Scientist: The target is a bacterial pyridoxamine 5'-phosphate oxidase N-terminal domain-containing protein: MCLIYRFNVPNRFQNIQFRQEIFGWRYMELAEAMSLLTENHTAVAITVNKAGNPQSTVVTTGMVDGKLCWISRGRTIKVKNIERTGRATVTVLNLVTRRYVTVEGTAIISHWPEETDEIDDHVKLLKEVYIAMDRSPSQSDFEFSETMKEEKRTVISITPEFVYGSLTQR

The starting design is an antibody Fv: VH: EVQLVESGGGLVQPGGSLRLSCATSGYTFDNYAMHWVRQAPGKGLEWVASIYPDKGKTNYNQRFKGRFTISLDKSKRTAYLQMNSLRAEDTAVYYCASGGYNYFDYWGQGTLVTVSS VL: DIQMTQSPSSLSASVGDRVTITCRASQSVRKGIFNRLHWYQQKPGKAPKVLISYAKTLESGVPSRFSGSGSGTDFTLTISSLQPEDFATYYCQHSRYTPKTFGQGTKVEIK

Predicted starting complex, target first:
């Protein structure tokens, strides 16, 4: 299903008023979606495997510096798919109101760094994502850093290129 | 509880040598960088050297040009600063610090080194 | 070496005042998206204490009246409502290149 109108959307989606009247589904600017993306953290991440098939996984997300982020282990299938394609699609959900926003865009993986002077940079990023996921570290900053170093956690960041979904409560 | 305790400071004549120690406890020693930072009386802070335990990589402030050496003894959870060819301008409180590579989360209370005839 | 210049060198202020301290680097201390600029407080006779890392990240146990801002070469530490316990000297420090260097310090005195 591809309806197109001229107004601030790709050509394949130019008829946004028609979609709003029929489906509740529409493209939107990131700013319009920020409340849902920052207040809701249950999400489904979708990546494409070598066979061209979607693989979906439930993840916990947060917004950091305008990017939609989550934390993963460094060698999962999702990470391999993103390293190959450079892309991911993530739908963030409010399970109570059934509102949702899908973010589609370029995905970057921040692996545990090899250079020692970059480790602090990475741990700072992990901490920001952790907080943005609405998780309060019960640990001291020191203990948090130890855990992240031991597990060598990875950050996945999506730059939003297309933002769409339904903000209509159901 | 994280603790860093410096020792080995004192009075030494110009041209002399001194080894400072920093005993650590309350964290996993092998996961964190160790640093020395000094402060001359009435002056600001000056970074001296750093060492990262898992690879033993060291970085030095070039101002000390081979006179100072940072090292570790992992079995004792202790960092050292060997200071040679000391000069009057090396008179300072020497702090050890630990935590990240880039900034200094935890500090000891310092040990005074006085270089004077 | 990167020169770190703080302004002012000292100030006197009353309890409740908003205090602003600036730090200017002679070249950028940014690496990628990370501003490798950190702020410390030092009270007389005590070791320094980290307040803010990476320009704006408040360290654990640091009161929320402290905040940091800036990017690249120009950075600011702000105390929104000065308290008697904030009498101290404040230092900025970069970690972009070797050697790590500190600013000359800003002494904050309570009237």
């Amino acid at each position: 299903m591809c309806l197109i109108y001229r107004f601030n959307v790709p050509n394949r989606f130019q008829n946004i008023q028609f979609r709003q009247e029929i489906f509740g589904w529409r493209y939107m600017e990131l700013a319009e979606a920020m409340s849902l993306l920052t207040e809701n953290h249950t999400a489904v991440a979708i990546t494409v495997n070598k066979a061209g098939n979607p693989q979906s996984t439930v993840v916990t997300t947060g917004m950091v510096d305008g990017k939609l982020c989550w934390i993963s282990r460094g060698r999962t299938i999702k990470v391999k798919n993103i390293e190959r394609t450079g892309r991911a699609t993530v739908t963030v959900l409010n399970l109570v109101t059934r509102r949702y926003v899908t973010v589609e865009g370029t995905a970057i993986i921040s692996h545990w760094p090899e250079e020692t002077d970059e480790i602090d940079d990475h741990v700072k990023l992990l901490k920001e994502v952790y907080i943005a996921m609405d998780r309060s570290p019960s640990q001291s900053d020191f203990e948090f850093s130890e855990t992240m170093k031991e597990e060598k956690r990875t950050v996945i960041s999506i730059t939003p290129e297309f933002v769409y979904g339904s903000l209509t409560q159901r | 509880e994280v603790q860093l305790v410096e020792s080995g400071g004192g009075l030494v004549q110009p041209g002399g040598s001194l080894r400072l120690s920093c005993a650590t406890s309350g964290y996993t020693f092998d996961n964190y960088a160790m640093h020395w930072v000094r402060q001359a009386p009435g002056k600001g802070l000056e970074w001296v050297a750093s060492i990262y335990p898992d690879k033993g990589k060291t970085n030095y402030n070039q101002r000390f040009k081979g006179r100072f050496t940072i090292s570790l003894d992992k079995s004792k959870r202790t960092a050292y600063l060997q200071m040679n060819s000391l000069r009057a301008e090396d008179t300072a409180v020497y702090y050890c610090a630990s935590g990240g590579y880039n900034y200094f989360d935890y500090w000891g209370q310092g040990t005074l080194v006085t270089v004077s005839s | 070496d990167i020169q770190m210049t703080q302004s002012p060198s000292s100030l006197s202020a009353s309890v409740g005042d908003r205090v602003t301290i600036t730090c200017r680097a002679s070249q950028s201390v940014r690496k990628g998206i990370f501003n490798r600029l950190h702020w410390y407080q030092q009270k007389p006779g005590k070791a320094p204490k980290v307040l803010i890392s990476y320009a704006k990240t408040l360290e654990s146990g640091v009161p929320s009246r402290f905040s940091g801002s800036g990017s690249g070469t120009d950075f600011t530490l702000t105390i929104s409502s000065l308290q008697p316990e904030d009498f101290a000297t404040y230092y900025c420090q970069h970690s972009r290149y070797t050697p790590k260097t500190f600013g000359q310090g800003t002494k904050v005195e309570i009237k």

How does it sit?

Colleague: All structures and binding outcomes here are computed, not measured. Numbering runs sequentially along each chain, with antibody residues marked heavy or light. Heavy CDR3 and light Lys31, Phe34, Arg36 and Tyr54 meet an acidic helical stretch around target Asp117, Asp120 and Asp121. Heavy CDR1 meets another, carrying target Phe142, Glu146 and Lys149.

Scientist: Do alanine in place of heavy Tyr27 and tyrosine in place of light Phe34 improve recognition?

Colleague: No, predicted recognition is about the same. Alanine gives up contact with target Phe142, and nearby heavy-chain hydrogen bonds disappear. The new tyrosine trades packing against target Leu125 for a hydrogen bond to Glu128, perhaps compensating.

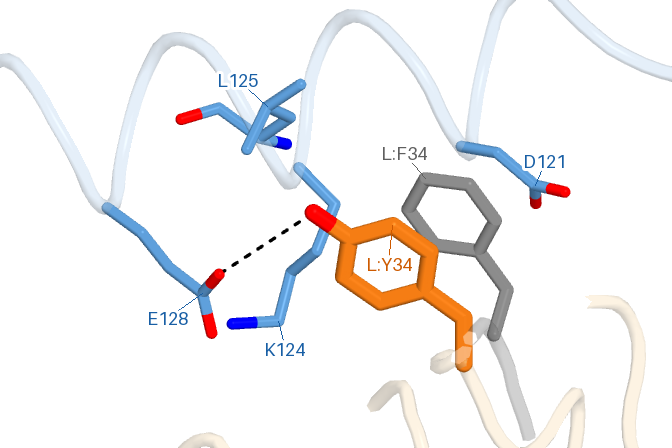
Tyrosine in place of light Phe34, with the old side chain gray, the new orange, and target Asp121, Lys124, Leu125 and Glu128 blue. Throughout, dashed lines are the polar contacts of just the one model drawn; a bond that most other predictions lack is treated as absent in the text.

Scientist: Would arginine in place of heavy Tyr27, valine in place of heavy Asn31 and serine in place of light Phe34 help or hurt?

Colleague: Hurt, the predictions say. Arginine and valine both touch target Phe142, but position 31 loses its backbone bond to target Lys149. The small serine no longer reaches target Lys124 or Leu125. Either loss could matter.

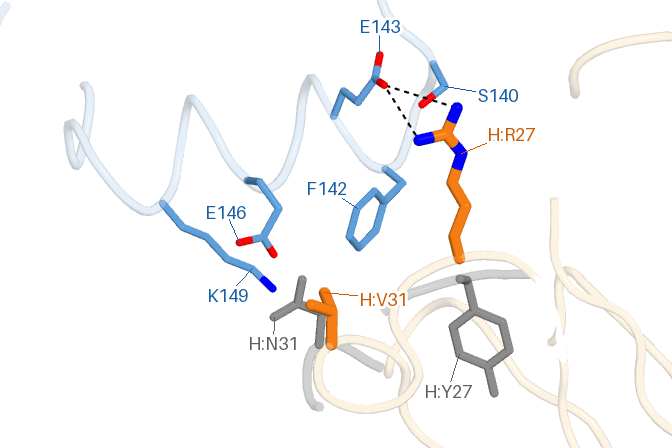
Valine in place of heavy Asn31 and arginine in place of heavy Tyr27 near target Phe142 and Glu146, with the old binder laid onto the new pose.

Scientist: Briefly, what do leucine in place of heavy Gly100, phenylalanine in place of heavy Tyr106 and arginine in place of light Lys31 do?

Colleague: They impair predicted binding. Leucine gains packing against target Asp120 and phenylalanine stays against Phe142, but arginine keeps only the Glu118 salt bridge, losing Asp117. Light Tyr54 also loses contacts, possibly because leucine crowds the site.

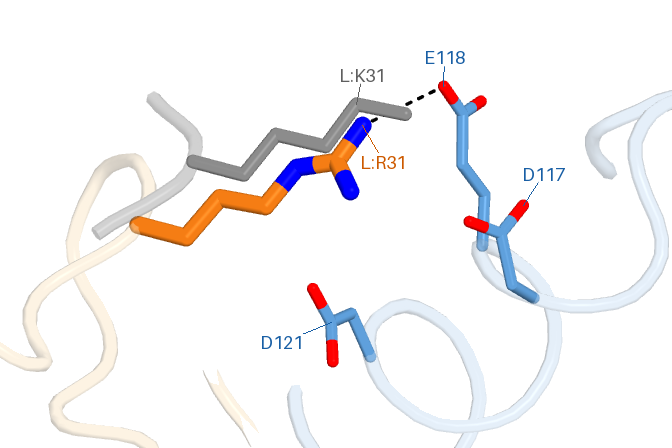
Arginine in place of light Lys31, near target Asp117, Glu118 and Asp121.

Scientist: Is the variant with glutamate in place of heavy Tyr32 and arginine in place of heavy Tyr101 the better binder?

Colleague: No, it is predicted far worse. The tyrosines it removes rest against target Phe142, Glu146 and Asp117. Glutamate might repel Glu146, but the modelled placement is too uncertain to supply an explanation.

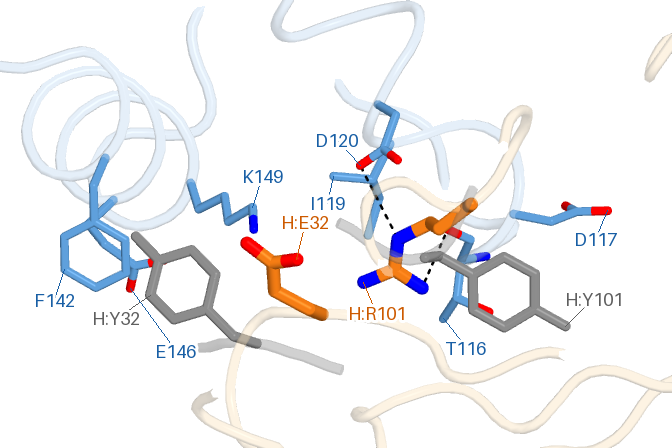
Arginine in place of heavy Tyr101 and glutamate in place of heavy Tyr32, with target Asp117, Asp120, Phe142 and Glu146.

Scientist: Do lysine in place of heavy Tyr27 and tryptophan in place of heavy Tyr52 undermine the starting design?

Colleague: No, the variant is predicted to keep pace. Tryptophan touches target Thr116 as tyrosine does. Lysine loses target Phe142, again suggesting that heavy Tyr27 is dispensable. The starting design remains the best so far.

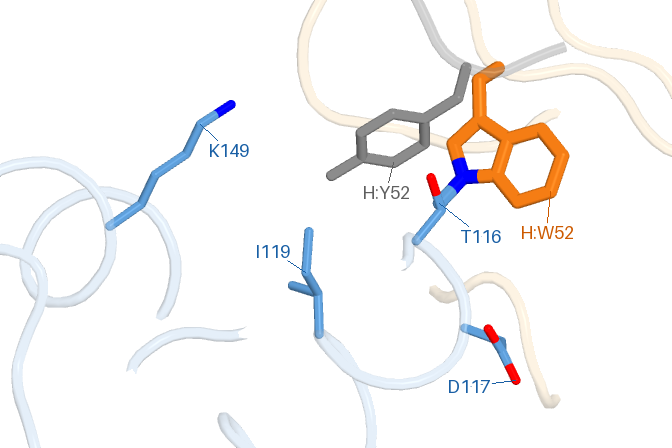
Tryptophan in place of heavy Tyr52, near target Thr116 and Asp117.

Scientist: How would you categorise asparagine in place of heavy Tyr32 with phenylalanine in place of heavy Asp105?

Colleague: Affinity-enhancing, as modelled, and both carry forward. Asparagine hydrogen-bonds to target Glu146 and Lys149, giving up the tyrosine's packing against Phe142. The new CDR3 phenylalanine covers that ring instead, replacing an acid with no stable target partner. The substitutions may be complementary, so neither gets sole credit.

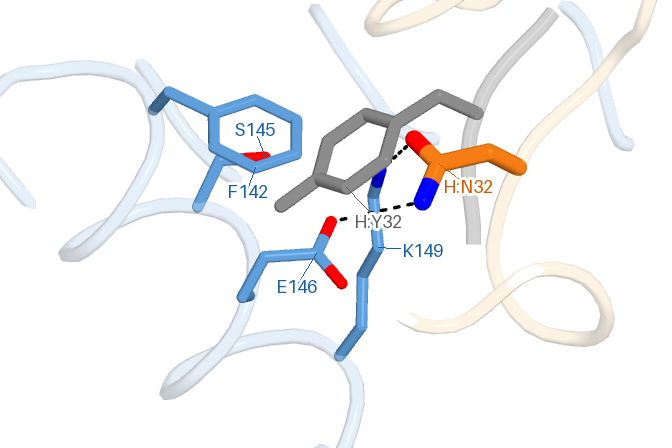
Asparagine in place of heavy Tyr32, near target Phe142, Glu146 and Lys149.

Scientist: Do proline in place of heavy Gly100, phenylalanine in place of heavy Tyr101 and aspartate in place of light Leu58 improve recognition?

Colleague: No, computed recognition roughly matches the best design so far. Proline and aspartate only graze the target, like the residues they replace. Phenylalanine shifts its packing but keeps the bond to target Asp120, which uses the backbone and needs no hydroxyl.

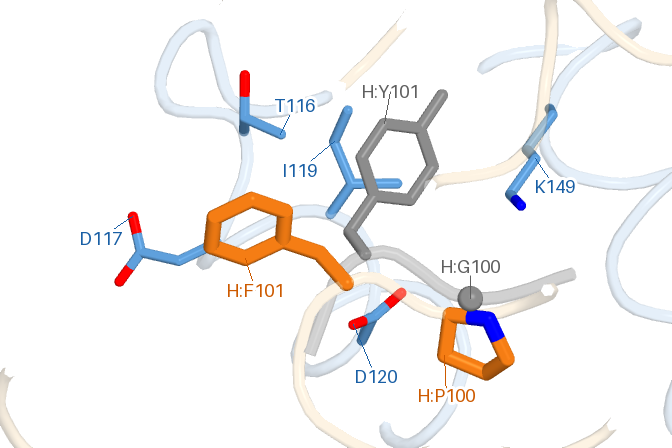
Phenylalanine in place of heavy Tyr101 and proline in place of heavy Gly100, near target Thr116, Asp117 and Asp120.

Scientist: Would tyrosine in place of heavy Asn32 and leucine in place of heavy Asn102 help or hurt?

Colleague: They are expected to hurt. Tyrosine regains its packing, but leucine lacks the amide that bonds to the backbone of target Asp117. Light Arg36 also loses its salt bridge there. A greasy side chain may suit this polar patch poorly.

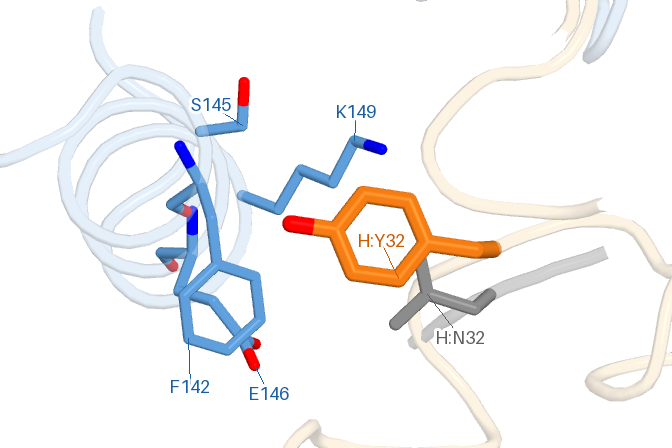
Tyrosine in place of heavy Asn32, near target Phe142, Ser145, Glu146 and Lys149.

Scientist: Briefly, what about tryptophan in place of light Phe34 and lysine in place of light Tyr54?

Colleague: They greatly impair predicted binding. Tryptophan keeps the packing and adds target Lys124. Lysine forms a salt bridge with target Asp121 but loses the tyrosine's hydrogen bonds to it. Matching charge may be a poor exchange for that ring and hydroxyl, though tryptophan could share the blame.

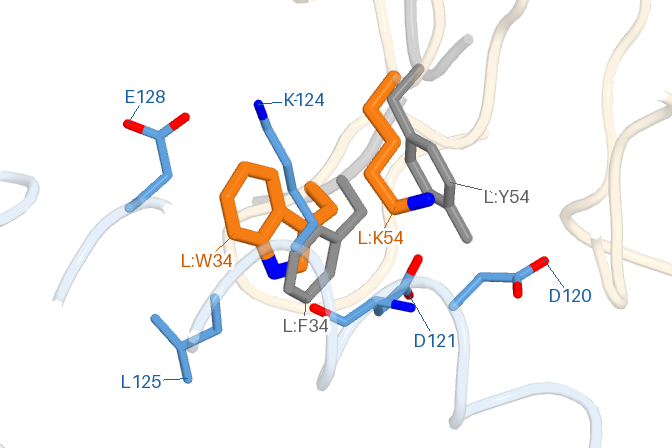
Lysine in place of light Tyr54 and tryptophan in place of light Phe34, near target Asp120, Asp121, Lys124 and Leu125.

Scientist: Is the variant with only valine in place of light Tyr54 the better binder?

Colleague: No, it is predicted worse. Valine still touches target Lys124, but loses the packing against Asp120 and Asp121 and the hydrogen bonds to Asp121. This CDR2 position apparently benefits from tyrosine's reach and polar tip.

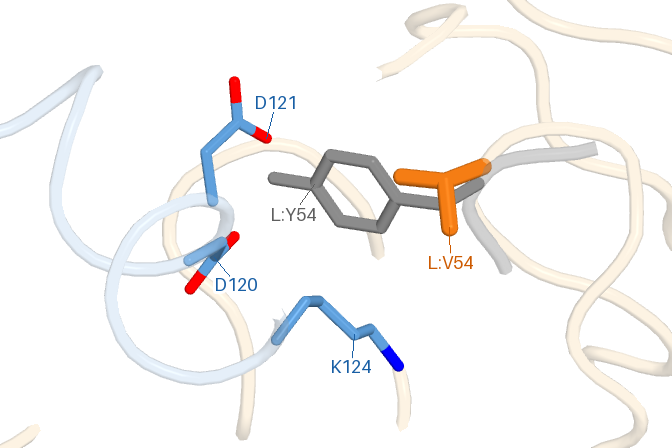
Valine in place of light Tyr54, near target Asp120, Asp121 and Lys124.

Scientist: Does glutamine in place of light Glu59 undermine the best design so far?

Colleague: No, it is predicted to build on it, and it is kept. Glutamate forms a salt bridge with target Lys124 but also sits near negatively charged Asp141. Neutral glutamine sacrifices the bridge, so relief from repulsion probably outweighs that loss.

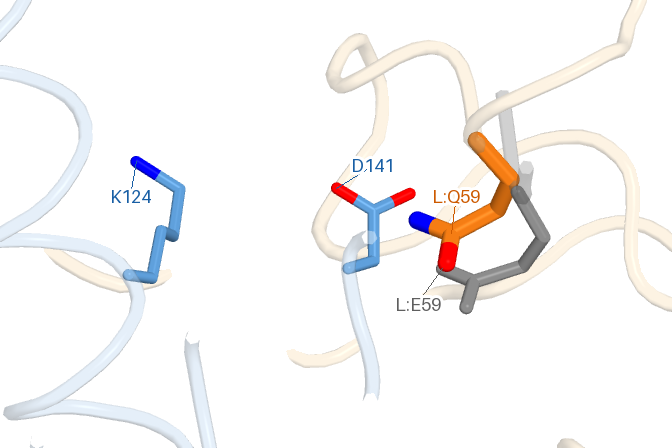
Glutamine in place of light Glu59, near target Lys124 and Asp141.

Scientist: How would you categorise tyrosine in place of heavy Asn32, with leucine in place of both heavy Asn102 and light Phe34?

Colleague: Strongly affinity-reducing, as computed. Heavy position 32 loses its hydrogen bond to target Lys149, and heavy 102 its bond to target Asp117. The light-chain leucine loses target Leu125. The heavy pair again accompanies a decline, which losing the light-chain ring may deepen.

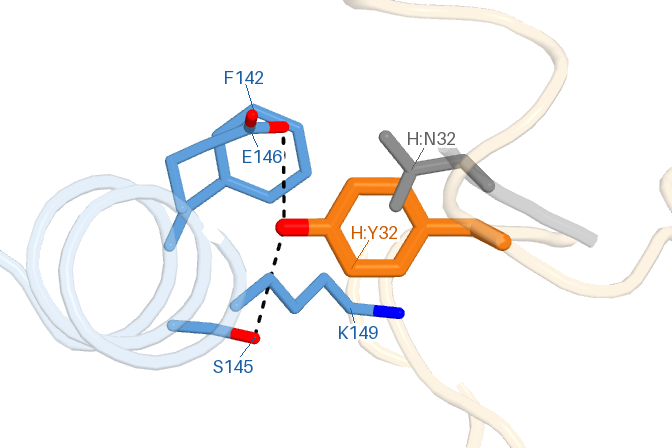
Tyrosine in place of heavy Asn32, beside target Phe142, Glu146 and Lys149.

Scientist: Does threonine in place of light Leu58 improve recognition?

Colleague: No, predicted recognition is essentially unaffected, and leucine stays. Either side chain merely brushes target Asp141, so there is probably little to gain or lose.

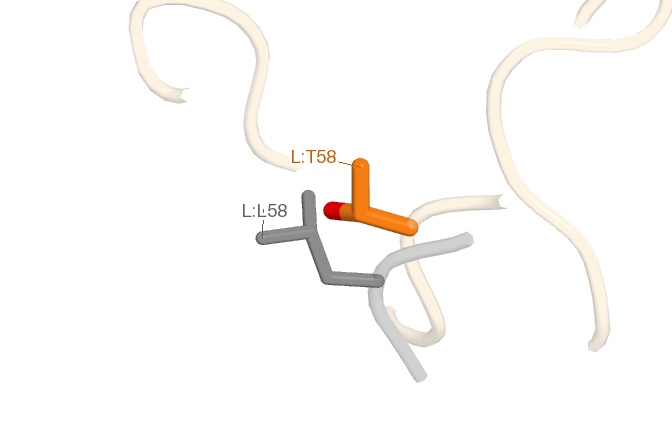
Threonine in place of light Leu58, with no target residue near enough to draw.

Scientist: Would leucine in place of heavy Asn31, proline in place of heavy Tyr52 and serine in place of heavy Tyr106 help or hurt?

Colleague: Help, by prediction, and all three carry forward. Leucine keeps the backbone bond to target Lys149 and lies against Glu146, Lys149 and Glu150, plausibly along their hydrocarbon stems. Proline gives up only a glancing contact with target Thr116, and serine still touches Phe142. Leucine's packing is a likely contributor, but no variant isolates it.

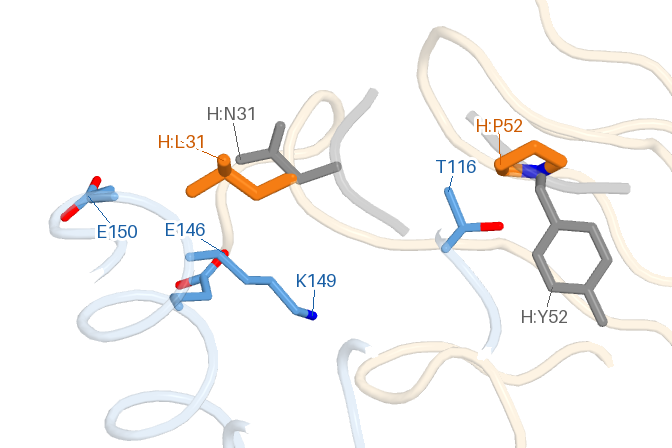
Leucine in place of heavy Asn31 and proline in place of heavy Tyr52, with target Thr116, Glu146, Lys149 and Glu150.

Scientist: Briefly, what do threonine in place of heavy Ser98, tryptophan in place of heavy Tyr103 and glycine in place of light Arg36 do?

Colleague: They have no clear effect on predicted binding and are not kept. Glycine removes salt bridges to target Asp117 and Asp121, while threonine gains packing against Phe142 and tryptophan stays on Asp120. Either new packing compensates or those bridges contribute less than their charges suggest.

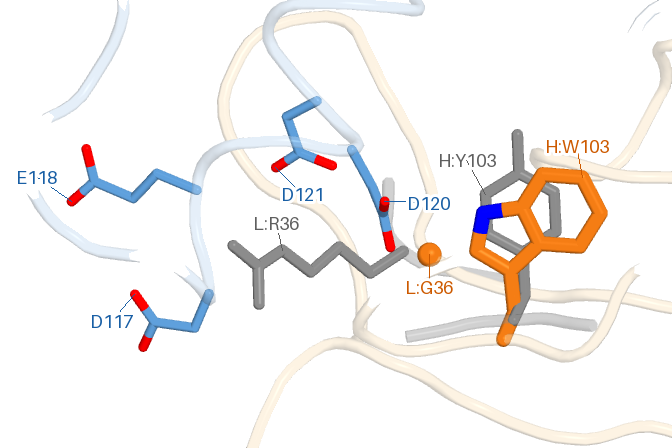
Glycine in place of light Arg36 and tryptophan in place of heavy Tyr103, near target Asp117, Asp120 and Asp121.

Scientist: Which design is best overall?

Colleague: The one with heavy Leu31, Asn32, Pro52, Phe105 and Ser106, plus light Gln59. It is predicted to be far better than the start, with a confidently modelled interface: VH: EVQLVESGGGLVQPGGSLRLSCATSGYTFDLNAMHWVRQAPGKGLEWVASIPPDKGKTNYNQRFKGRFTISLDKSKRTAYLQMNSLRAEDTAVYYCASGGYNYFFSWGQGTLVTVSS VL: DIQMTQSPSSLSASVGDRVTITCRASQSVRKGIFNRLHWYQQKPGKAPKVLISYAKTLQSGVPSRFSGSGSGTDFTLTISSLQPEDFATYYCQHSRYTPKTFGQGTKVEIK

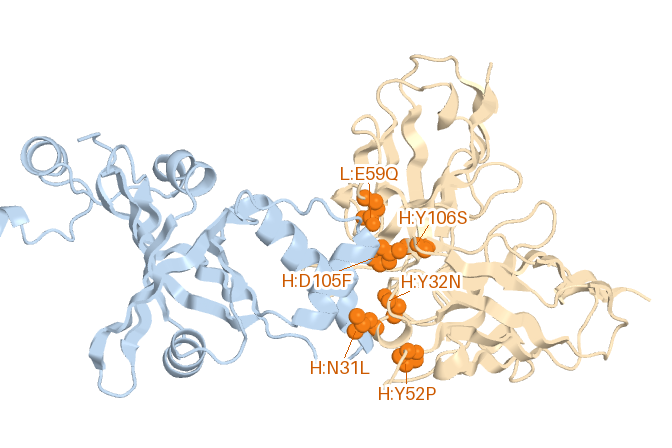
The final complex, with the target pale blue, the binder pale orange and side chains that differ from the start as orange spheres.

Scientist: What does this target want from a binder?

Colleague: Around target Phe142, Glu146 and Lys149, the predictions favor a combination of an aromatic ring at heavy 105, a small amide at heavy 32 and an aliphatic side chain at heavy 31. Along target Asp117 to Lys124, they favor tyrosine at light 54 and probably phenylalanine or tyrosine at light 34. Heavy 101 and 102 hold target Asp120 through their backbones, and appear suited by an aromatic and an asparagine respectively.

They argue against an acid at light 59, near target Asp141, and against shrinking light Tyr54 to valine. Leucine at heavy 102 paired with tyrosine at heavy 32 also fares poorly. Although this surface is acidic, the predicted gains come with packing, neutral hydrogen bonds and removal of the binder's own acids, and none comes with an added lysine or arginine.